Engineer: The target is a Rieske domain-containing protein from Bacillus, possibly just one domain of it: MNRQDFFKEMRKGLFSTIRTVSEPFVDEEIEKLEKTADSMLGIRWMFVCQMDTEFSKVNEYFINGKPIYIIHANGNMRALSGICPSCSNLLNLSNLLLTCKCFNCSKDYNFQTESGNLAFEELPILLKSGGYYIGLKR

The starting binder is a nanobody: QVQLQESGGGLVQAGGSLRLSCAASGSLGILALLGWYRQAPGKQRELVAVILTSITGDADSVKGRFTISRDNAKNTVYLQMDSLRPEDTAVYYCNAINLIEDFRSYWGQGTQVTVSS

A model of the two together, with the target as the first chain:
């Protein structure tokens, strides 16, 4: 089995088992990505939470004073900036309604219906041996 | 398996512009690390621009002249090259690394860019 076939055939549960056996290999690729992010993208990786965190569909964190949304749905993880990309105002999240608004731009998004006219700045998210990290531009 | 195909290369006069495209045959994940590399004759391959989600960077050798972008709906990565110089003459390669499923690196076959004086 070559390296590409090995990773292609993994499922998340099966990946966890195989990853334990091949963890140094995965960590090497993560190091290469961090080097690229540092040298070319100007990204700093910031710790968000531990691997065993129980996520709601939308989760809010504050990292270096910046609001960050972690979206967990259908086995997928995304990280979004809680700052409007158009006007730089703080977005207003309702965890009860699963909606987000920029009151300055009068734009909104509904995370349940996955619809709306509010665009988000998407942030890199990476699972490392210490937990989840997001990439922030320095 | 994702296959990458570059296009948009060609001959251009110094000071001119070109836009390279890199089409993927399969879905590139949101967390794919996408890059443009170039290789001039007798030189090592050089990373010139990179994008991860919405965050972009360019190499000092092309600082402010090249802009990488992506269109997720079209599974396509672009390199807008402005203020081209003869030193930008090279074969340009698209690269993608899938960060979620397999950490596999995918490369295109390259497209030639030639900048004349």
């Amino acid at each position: 089995m070559n390296r590409q076939d090995f990773f292609k055939e993994m499922r998340k549960g099966l990946f966890s088992t195989i990853r334990t056996v091949s963890e140094p290999f995965v960590d090497e690729e993560i190091e290469k990505l961090e080097k690229t992010a540092d040298s070319m993208l100007g990204i700093r990786w910031m710790f968000v939470c531990q691997m065993d965190t129980e996520f709601s569909k939308v989760n809010e964190y504050f990292i270096n004073g910046k609001p960050i949304y972690i979206i967990h749905a259908n086995g997928n993880m995304r990280a979004l900036s809680g700052i409007c990309p158009s006007c730089s105002n703080l977005l207003n999240l309702s965890n009860l309604l699963l909606t987000c608004k920029c009151f300055n731009c009068s734009k909104d998004y509904n995370f349940q219906t996955e619809s709306g006219n509010l665009a988000f700045e998407e942030l890199p998210i990476l699972l490392k041996s210490g937990g989840y990290y997001i990439g922030l531009k320095r | 398996q994702v296959q990458l195909q570059e296009s948009g290369g060609g001959l251009v006069q110094a000071g001119g512009s070109l836009r390279l495209s890199c089409a993927a045959s399969g879905s590139l994940g949101i967390l794919a690390l996408l890059g443009w590399y170039r290789q001039a004759p007798g030189k090592q391959r050089e990373l010139v621009a990179v994008i991860l989600t919405s965050i972009t960077g360019d190499a000092d050798s092309v600082k402010g002249r090249f802009t990488i972008s992506r269109d997720n709906a079209k599974n396509t990565v672009y390199l807008q090259m402005d203020s081209l110089r003869p030193e930008d003459t090279a074969v340009y390669y698209c690269n993608a690394i899938n960060l979620i499923e397999d950490f596999r690196s995918y490369w295109g076959q390259g497209t030639q860019v030639t900048v004349s004086s």

What does the site look like?

Analyst: It combines a hydrophobic helical patch, including target Leu33, Met40 and Leu41, with the loop and strand from target Glu122 to Leu127. The binder's CDR2 spans both, with CDR1 and CDR3 alongside. Numbering is sequential along each chain, not by an antibody scheme. All structures and binding effects here come from computation rather than measurement.

Engineer: Take D102E, in CDR3, where the binder's aspartate has no consistent contact with the target.

Analyst: It is predicted to be neutral, so the starting sequence remains the working design. Glu102 only grazes target Arg19 and Phe25. The same charge on a longer side chain apparently adds little.

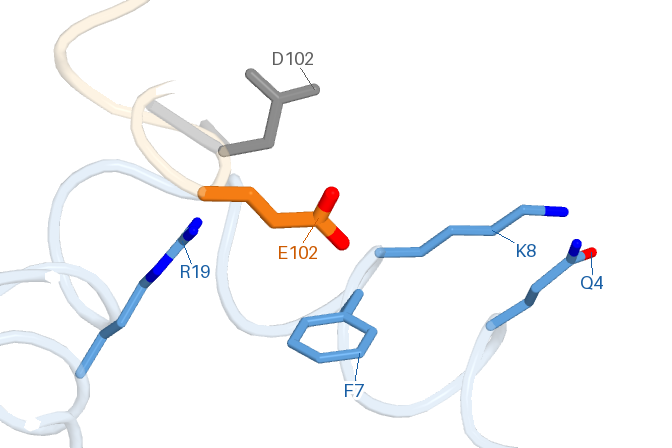
D102E is shown near target Gln4, Phe7, Lys8 and Arg19, with the old side chain gray, the new one orange and target residues blue. Only one of the repeated predictions is pictured each time, with dashes for its possible hydrogen bonds; the description keeps to bonds found in a majority of the models.

Engineer: What about I100L? The binder's Ile100, also in CDR3, has no lasting contact either.

Analyst: The predicted effect is positive, and this becomes the working design. Leu100 lies against target Ile125, Leu126 and Leu127. Binder Ile55 also reaches target Lys137, while binder Ser54 loses its hydrogen bond to the target's Glu122 backbone. Covering more of the hydrophobic strand probably outweighs that loss.

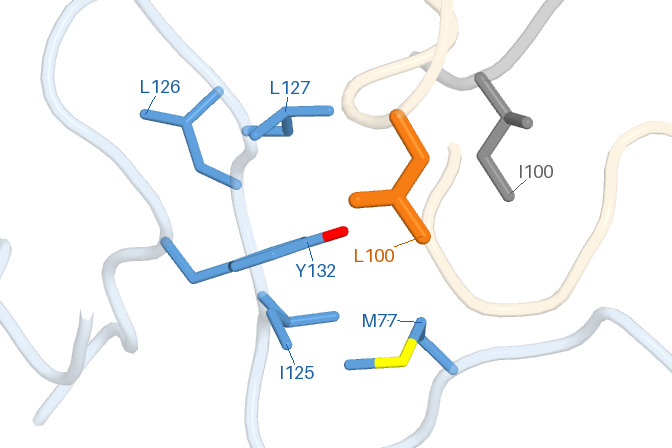
I100L is shown with target Met77, Ile125, Leu126, Leu127 and Tyr132.

Engineer: Consider L31E/G57R/D58N. Leu31, in CDR1, rests on target Pro124 and Ile125. In CDR2, Gly57 skims target Met40 and Leu41, and Asp58 skims Met40.

Analyst: This mutant is predicted to be strongly deleterious, with no reliable binding arrangement. Placing charges beside hydrophobic surfaces could be costly, but the three substitutions cannot be separated.

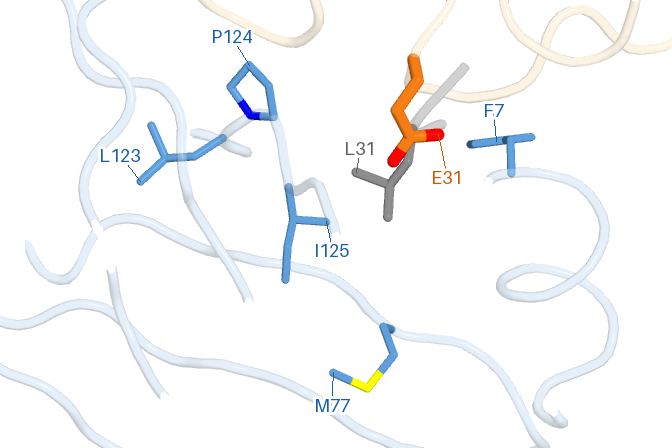
L31E is shown with target Met77, Leu123, Pro124 and Ile125.

Engineer: And I30S/A59Q/L99M? Binder Ile30 touches target Glu122, Ala59 brushes target Met40, and Leu99, in CDR3, contacts target Leu33 and Leu126.

Analyst: The combination is computed to be unfavorable. Ser30 hydrogen-bonds to target Glu122 and Gln59 still brushes Met40, but Met99 keeps only a faint contact with target Leu126. The binder moves, and its Val50 leaves target Thr36. The new hydrogen bond may not repay the lost packing.

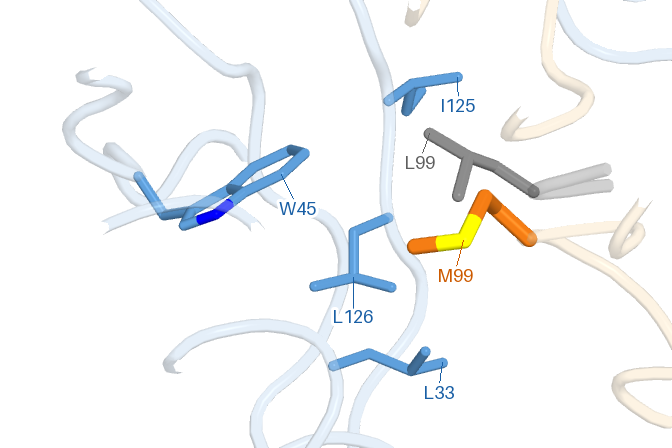
L99M is shown with target Leu33, Trp45, Ile125 and Leu126.

Engineer: In T53R/L100R/S105P, Thr53 starts out bonded to the target's Glu122 backbone and touching Pro124. Leu100 covers target Ile125 to Leu127, and Ser105 has no regular partner.

Analyst: The predicted effect is strongly negative, and the binder cannot be placed with confidence. The arginines bring charge to largely nonpolar contacts, and proline restricts the CDR3 backbone. Any of these could be responsible.

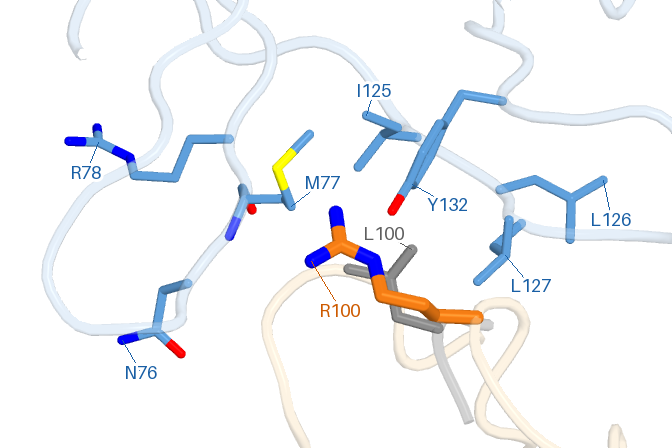
L100R, overlaid on the working design's pose, is shown with target Met77 and Ile125 to Leu127.

Engineer: How does L31V/G57S fare? Again, Leu31 sits on target Pro124 and Ile125, and Gly57 lightly meets target Met40 and Leu41.

Analyst: It is predicted to be very harmful, leaving no dependable model of the complex. Valine may fit the strand poorly, or CDR2 may need glycine's backbone freedom. Both mutants that replace Gly57 also change position 31, so the cause stays open.

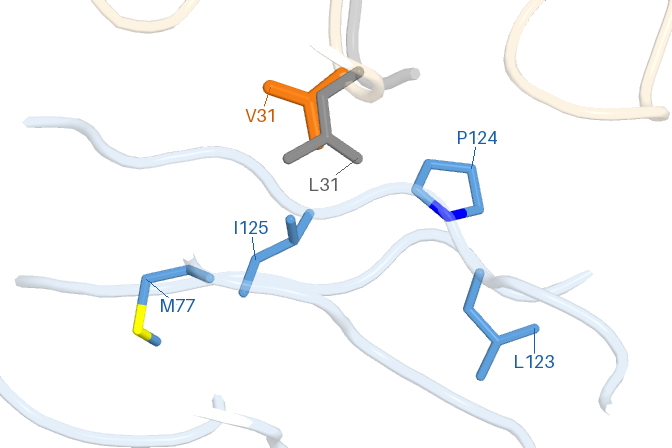
L31V, overlaid on the working design's pose, is shown with target Met77, Leu123, Pro124 and Ile125.

Engineer: What does D58W do alone? The aspartate has just a glancing contact with target Met40.

Analyst: It is computed to be highly unfavorable, and no convincing complex emerges. So slight a contact does not explain this. Asp58 may support the shape of CDR2, or tryptophan may be too bulky there.

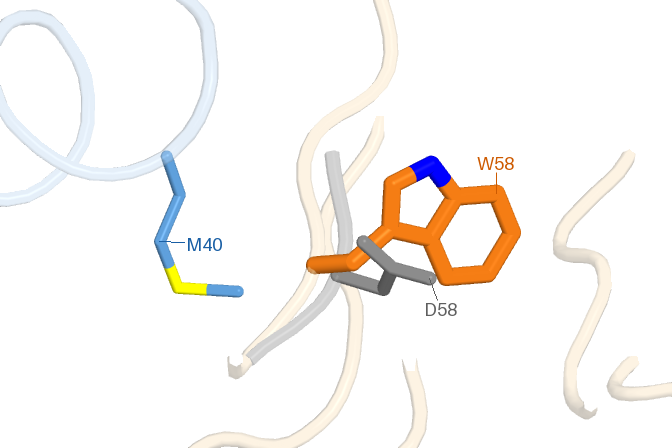
D58W, overlaid on the working design's pose, is shown beside target Met40.

Engineer: Take I55L/T56S, in CDR2. Ile55 nestles against target Leu41, Ile43, Pro124 and Lys137, while Thr56 grazes target Met40 and Leu41.

Analyst: For this pair the predicted effect is negative. Ser56 keeps those light contacts, but Leu55 now only skims its neighbors, and binder Thr53 loses its bond to the target's Glu122 backbone. Binder Leu33 gains target Leu33, and binder Leu100 gains target Tyr132. A looser CDR2 may outweigh those gains, though neither substitution is isolated.

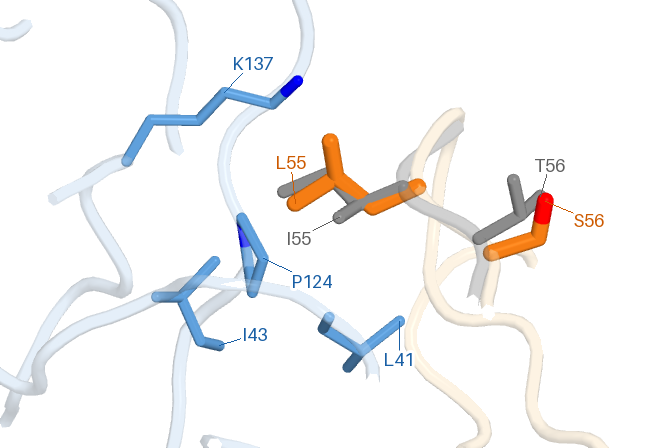
I55L/T56S is shown with target Leu41, Ile43, Pro124 and Lys137.

Engineer: What about L99F, replacing the leucine that contacts target Leu33 and Leu126?

Analyst: That is predicted to be deleterious. Phe99 lies against target Glu34 instead, and the binder repositions. Its Leu31 loses target Pro124, its Val50 loses Thr36, and its Leu100 loses Ile125. In this setting the ring seems to disturb packing well beyond its own position.

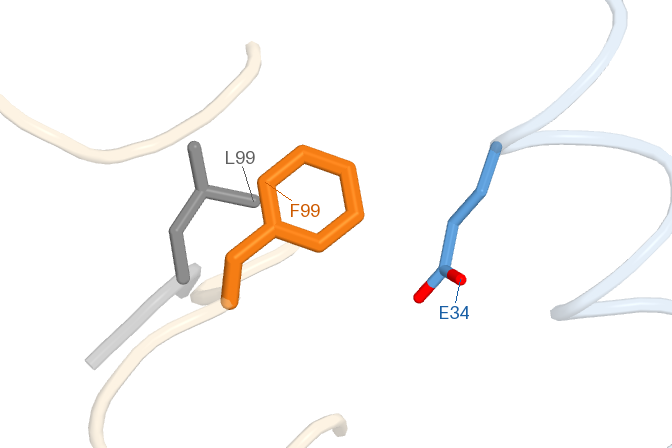
L99F is shown beside target Glu34, with the old binder overlaid on the new pose.

Engineer: And S105E? That CDR3 serine makes no persistent target contact.

Analyst: The substitution is predicted to be severely harmful, with no trustworthy placement of the binder. The contacts offer no explanation. An added negative charge might alter CDR3 or repel nearby acidic groups, but that is conjecture.

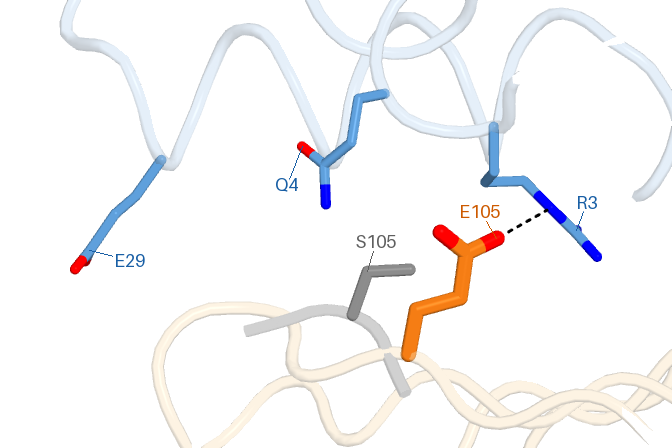
S105E is shown with target Arg3, Gln4 and Glu29.

Engineer: Consider I55R, at the isoleucine touching target Leu41, Ile43, Pro124 and Lys137.

Analyst: It is computed to be unfavorable. Arg55 hydrogen-bonds to the target's Leu41 backbone and still touches Ile43 and Lys137, but its positive charge sits near that lysine's. As the binder moves, its Leu31 leaves target Pro124, Thr53 loses its hydrogen bond, and Leu100 trades target Leu126 for Tyr132. Repulsion and lost packing are plausible causes.

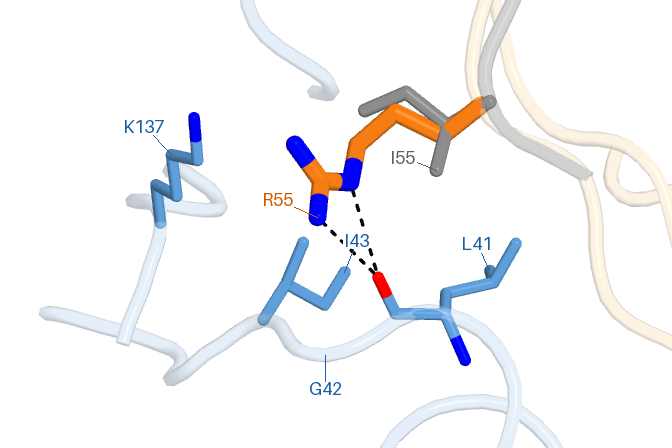
I55R is shown with target Leu41, Gly42, Ile43 and Lys137, with the old binder overlaid on the new pose.

Engineer: How about L31N/T53L? Leu31 contacts target Pro124 and Ile125, while Thr53 touches Pro124 and bonds to the target's Glu122 backbone.

Analyst: The pair is predicted to be strongly beneficial and becomes the working design. Asn31 touches target Ile125 and hydrogen-bonds to its backbone, while Leu53 spreads across target Glu122, Leu123 and Pro124. The binder resettles: its Leu33 gains target Ala37, Leu99 trades target Leu33 for Trp45, and Leu100 gains target Tyr132. Its Ile30 leaves target Glu122, and Val50 leaves Thr36. An amide suits exposed backbone and leucine suits a proline-containing surface, so both may contribute.

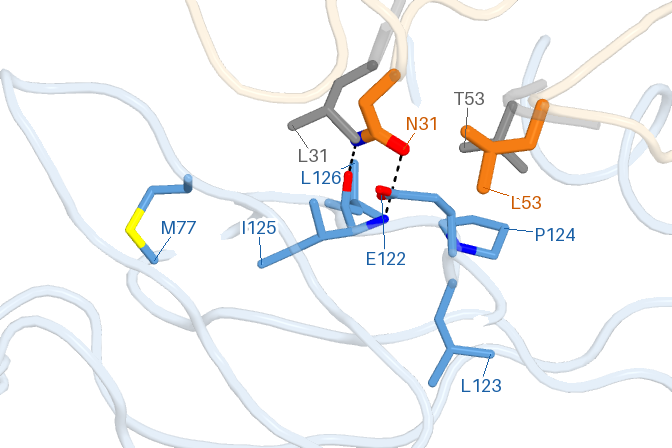
L31N/T53L is shown with target Met77 and Glu122 to Leu126.

Engineer: From there, take I30Y/L53F/L100R. Binder Ile30 now touches target Arg78, Leu53 covers target Glu122 to Pro124, and Leu100 meets target Ile125, Leu126 and Tyr132.

Analyst: The predicted effect is negative, and large. Tyr30 adds target Glu122 and Phe53 keeps the same partners, but Arg100 abandons the strand, hydrogen-bonding to target Asn76 and the Met77 backbone. The binder rearranges, losing its Asn31 packing with target Ile125 and its contacts with Ala37 and Trp45, while regaining target Thr36 and Leu33. Uncovering the strand is a likely cost, although the aromatics may share the blame.

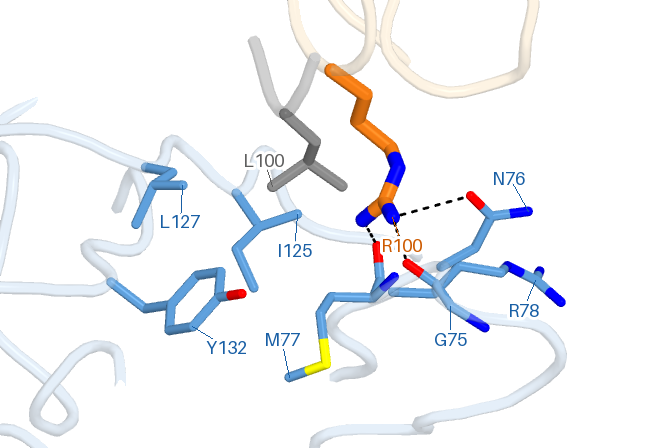
L100R is shown with target Asn76, Met77, Arg78, Ile125 and Tyr132.

Engineer: What of V50P/L99Y? Val50 rests on target Met40 and Leu41. Leu99 touches target Trp45 and Leu126, and its backbone bonds to that of target Leu127.

Analyst: This mutant is predicted to be harmless but no improvement, so it is not kept. Pro50 retains both partners. Tyr99 keeps Leu126 and the backbone bond, exchanging target Trp45 for Glu34. Binder Ala59 gains target Met40 as the complex adjusts, but binder Asn31 and Leu100 lose packing with target Ile125, and Leu52 with Leu41. A ring at 99 can apparently be tolerated here, perhaps because the backbone bond holds.

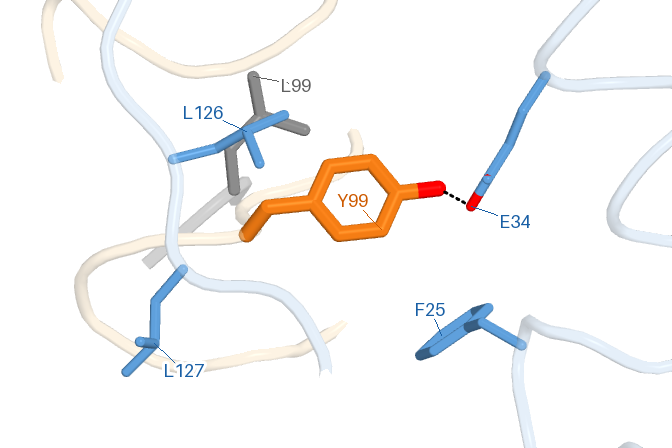
L99Y is shown with target Phe25, Glu34, Leu126 and Leu127, with the old binder overlaid on the new pose.

Engineer: And N31F/F103W? Asn31 touches target Ile125 and bonds to its backbone, while Phe103 lies against target Val26 and Ile30.

Analyst: Together they are computed to be unfavorable. Phe31 contacts target Met77, Arg78, Glu122 and Ile125. Trp103 meets target Ile30 and Glu34 and bonds to the Leu127 backbone. In the altered orientation, binder Ser105 gains target Phe25 and binder Leu99 loses Trp45. Phenylalanine cannot replace the amide's hydrogen bond, which may matter, as may the added bulk.

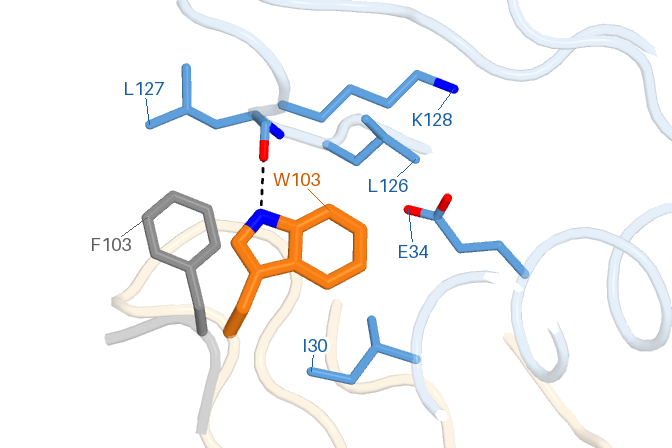
F103W is shown with target Ile30, Glu34, Leu126 and Leu127, with the old binder overlaid on the new pose.

Engineer: Consider L33I/I55L/L100V. Binder Leu33 touches target Ala37, Ile55 meets target Leu41, Ile43, Pro124 and Lys137, and Leu100 meets target Ile125, Leu126 and Tyr132.

Analyst: These are predicted to be helpful and give the new working design. Ile33 contacts target Leu33, Leu55 keeps target Pro124 and Lys137, and Val100 sits against target Met77 and Ile125. The binder reseats, with its Asn98 and Leu99 backbones bonding to target Arg3 and Leu99 regaining target Leu33. Binder Asn31 moves from target Ile125 to the Met77 backbone, and Leu52 loses target Trp45. The new CDR3 bonds may underlie the gain.

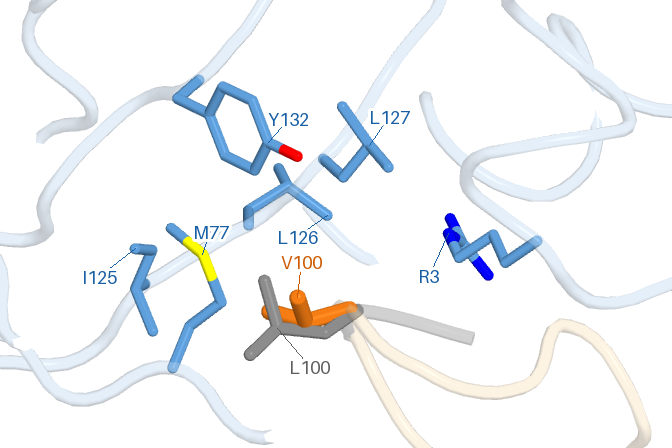
L100V is shown with target Arg3, Met77, Ile125, Leu126 and Tyr132.

Engineer: What does the reversal V100L do? The valine touches target Met77 and Ile125.

Analyst: It is predicted to be harmful, so valine stays. Leu100 returns to target Ile125, Leu126 and Tyr132, and binder Asn31 switches back from target Met77 to Ile125. The bonds from binder Asn98 and Leu99 to target Arg3 disappear. Leucine improves on isoleucine in the starting context, but here the smaller valine seems to let CDR3 engage Arg3.

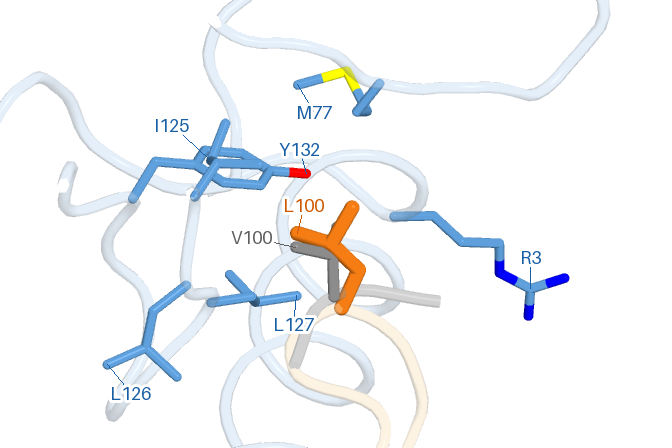
V100L is shown with target Arg3, Met77, Ile125, Leu126 and Tyr132.

Engineer: And the reversal L55I, where the leucine touches target Pro124 and Lys137?

Analyst: That is predicted to be neutral, and leucine stays. Ile55 adds target Leu41 and Ile43, and binder Leu52 regains target Trp45, without a clear benefit. Either side chain serves here, suggesting that the earlier I55L/T56S penalty reflects Ser56 or the different context.

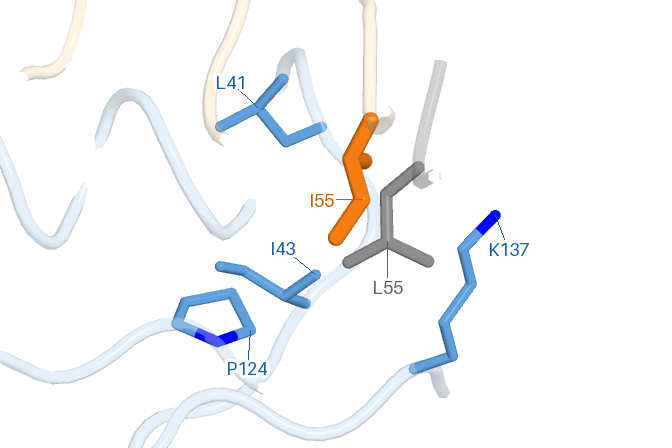
L55I is shown with target Leu41, Ile43, Pro124 and Lys137.

Engineer: Which design is best overall?

Analyst: The one carrying L31N/L33I/T53L/I55L/I100V, whose predicted binding is far better than the start's, with a confidently modelled interface: QVQLQESGGGLVQAGGSLRLSCAASGSLGINAILGWYRQAPGKQRELVAVILLSLTGDADSVKGRFTISRDNAKNTVYLQMDSLRPEDTAVYYCNAINLVEDFRSYWGQGTQVTVSS

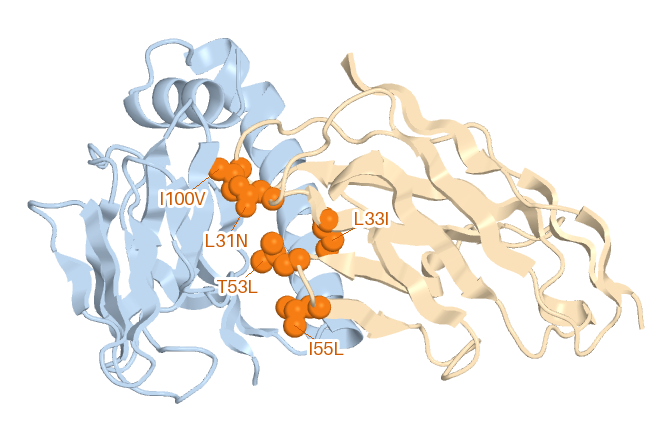
The final complex is shown with the target pale blue, the binder pale orange and side chains differing from the start as orange spheres.

Engineer: So what does this target want from a binder?

Analyst: The predictions favor aliphatic packing bordered by hydrogen bonds involving backbone. Binder Leu47, Val50 and Leu52 cover the target's Met40 and Leu41 patch, and Ile33 meets target Leu33. Leucine at 53 covers target Glu122 to Pro124, with leucine or isoleucine at 55 beside it. Asparagine at 31, favored together with Leu53, supplies a hydrogen bond to target backbone.

In CDR3, the predictions favor leucine at 99 against target Leu33 and Leu126, and a compact valine at 100 against target Met77 and Ile125. That arrangement accompanies backbone bonds from binder Asn98, Leu99 and Glu101 to target Arg3, and from Leu99 to target Leu127.

They argue against Arg55, Trp58, Glu105 and, in the context tried, Phe99 on the binder. Arginine at 100 and replacements of Gly57 are also suspect, though seen only in combinations. Extra contacts alone do not ensure better predicted binding, and a position with little contact is not necessarily free to change.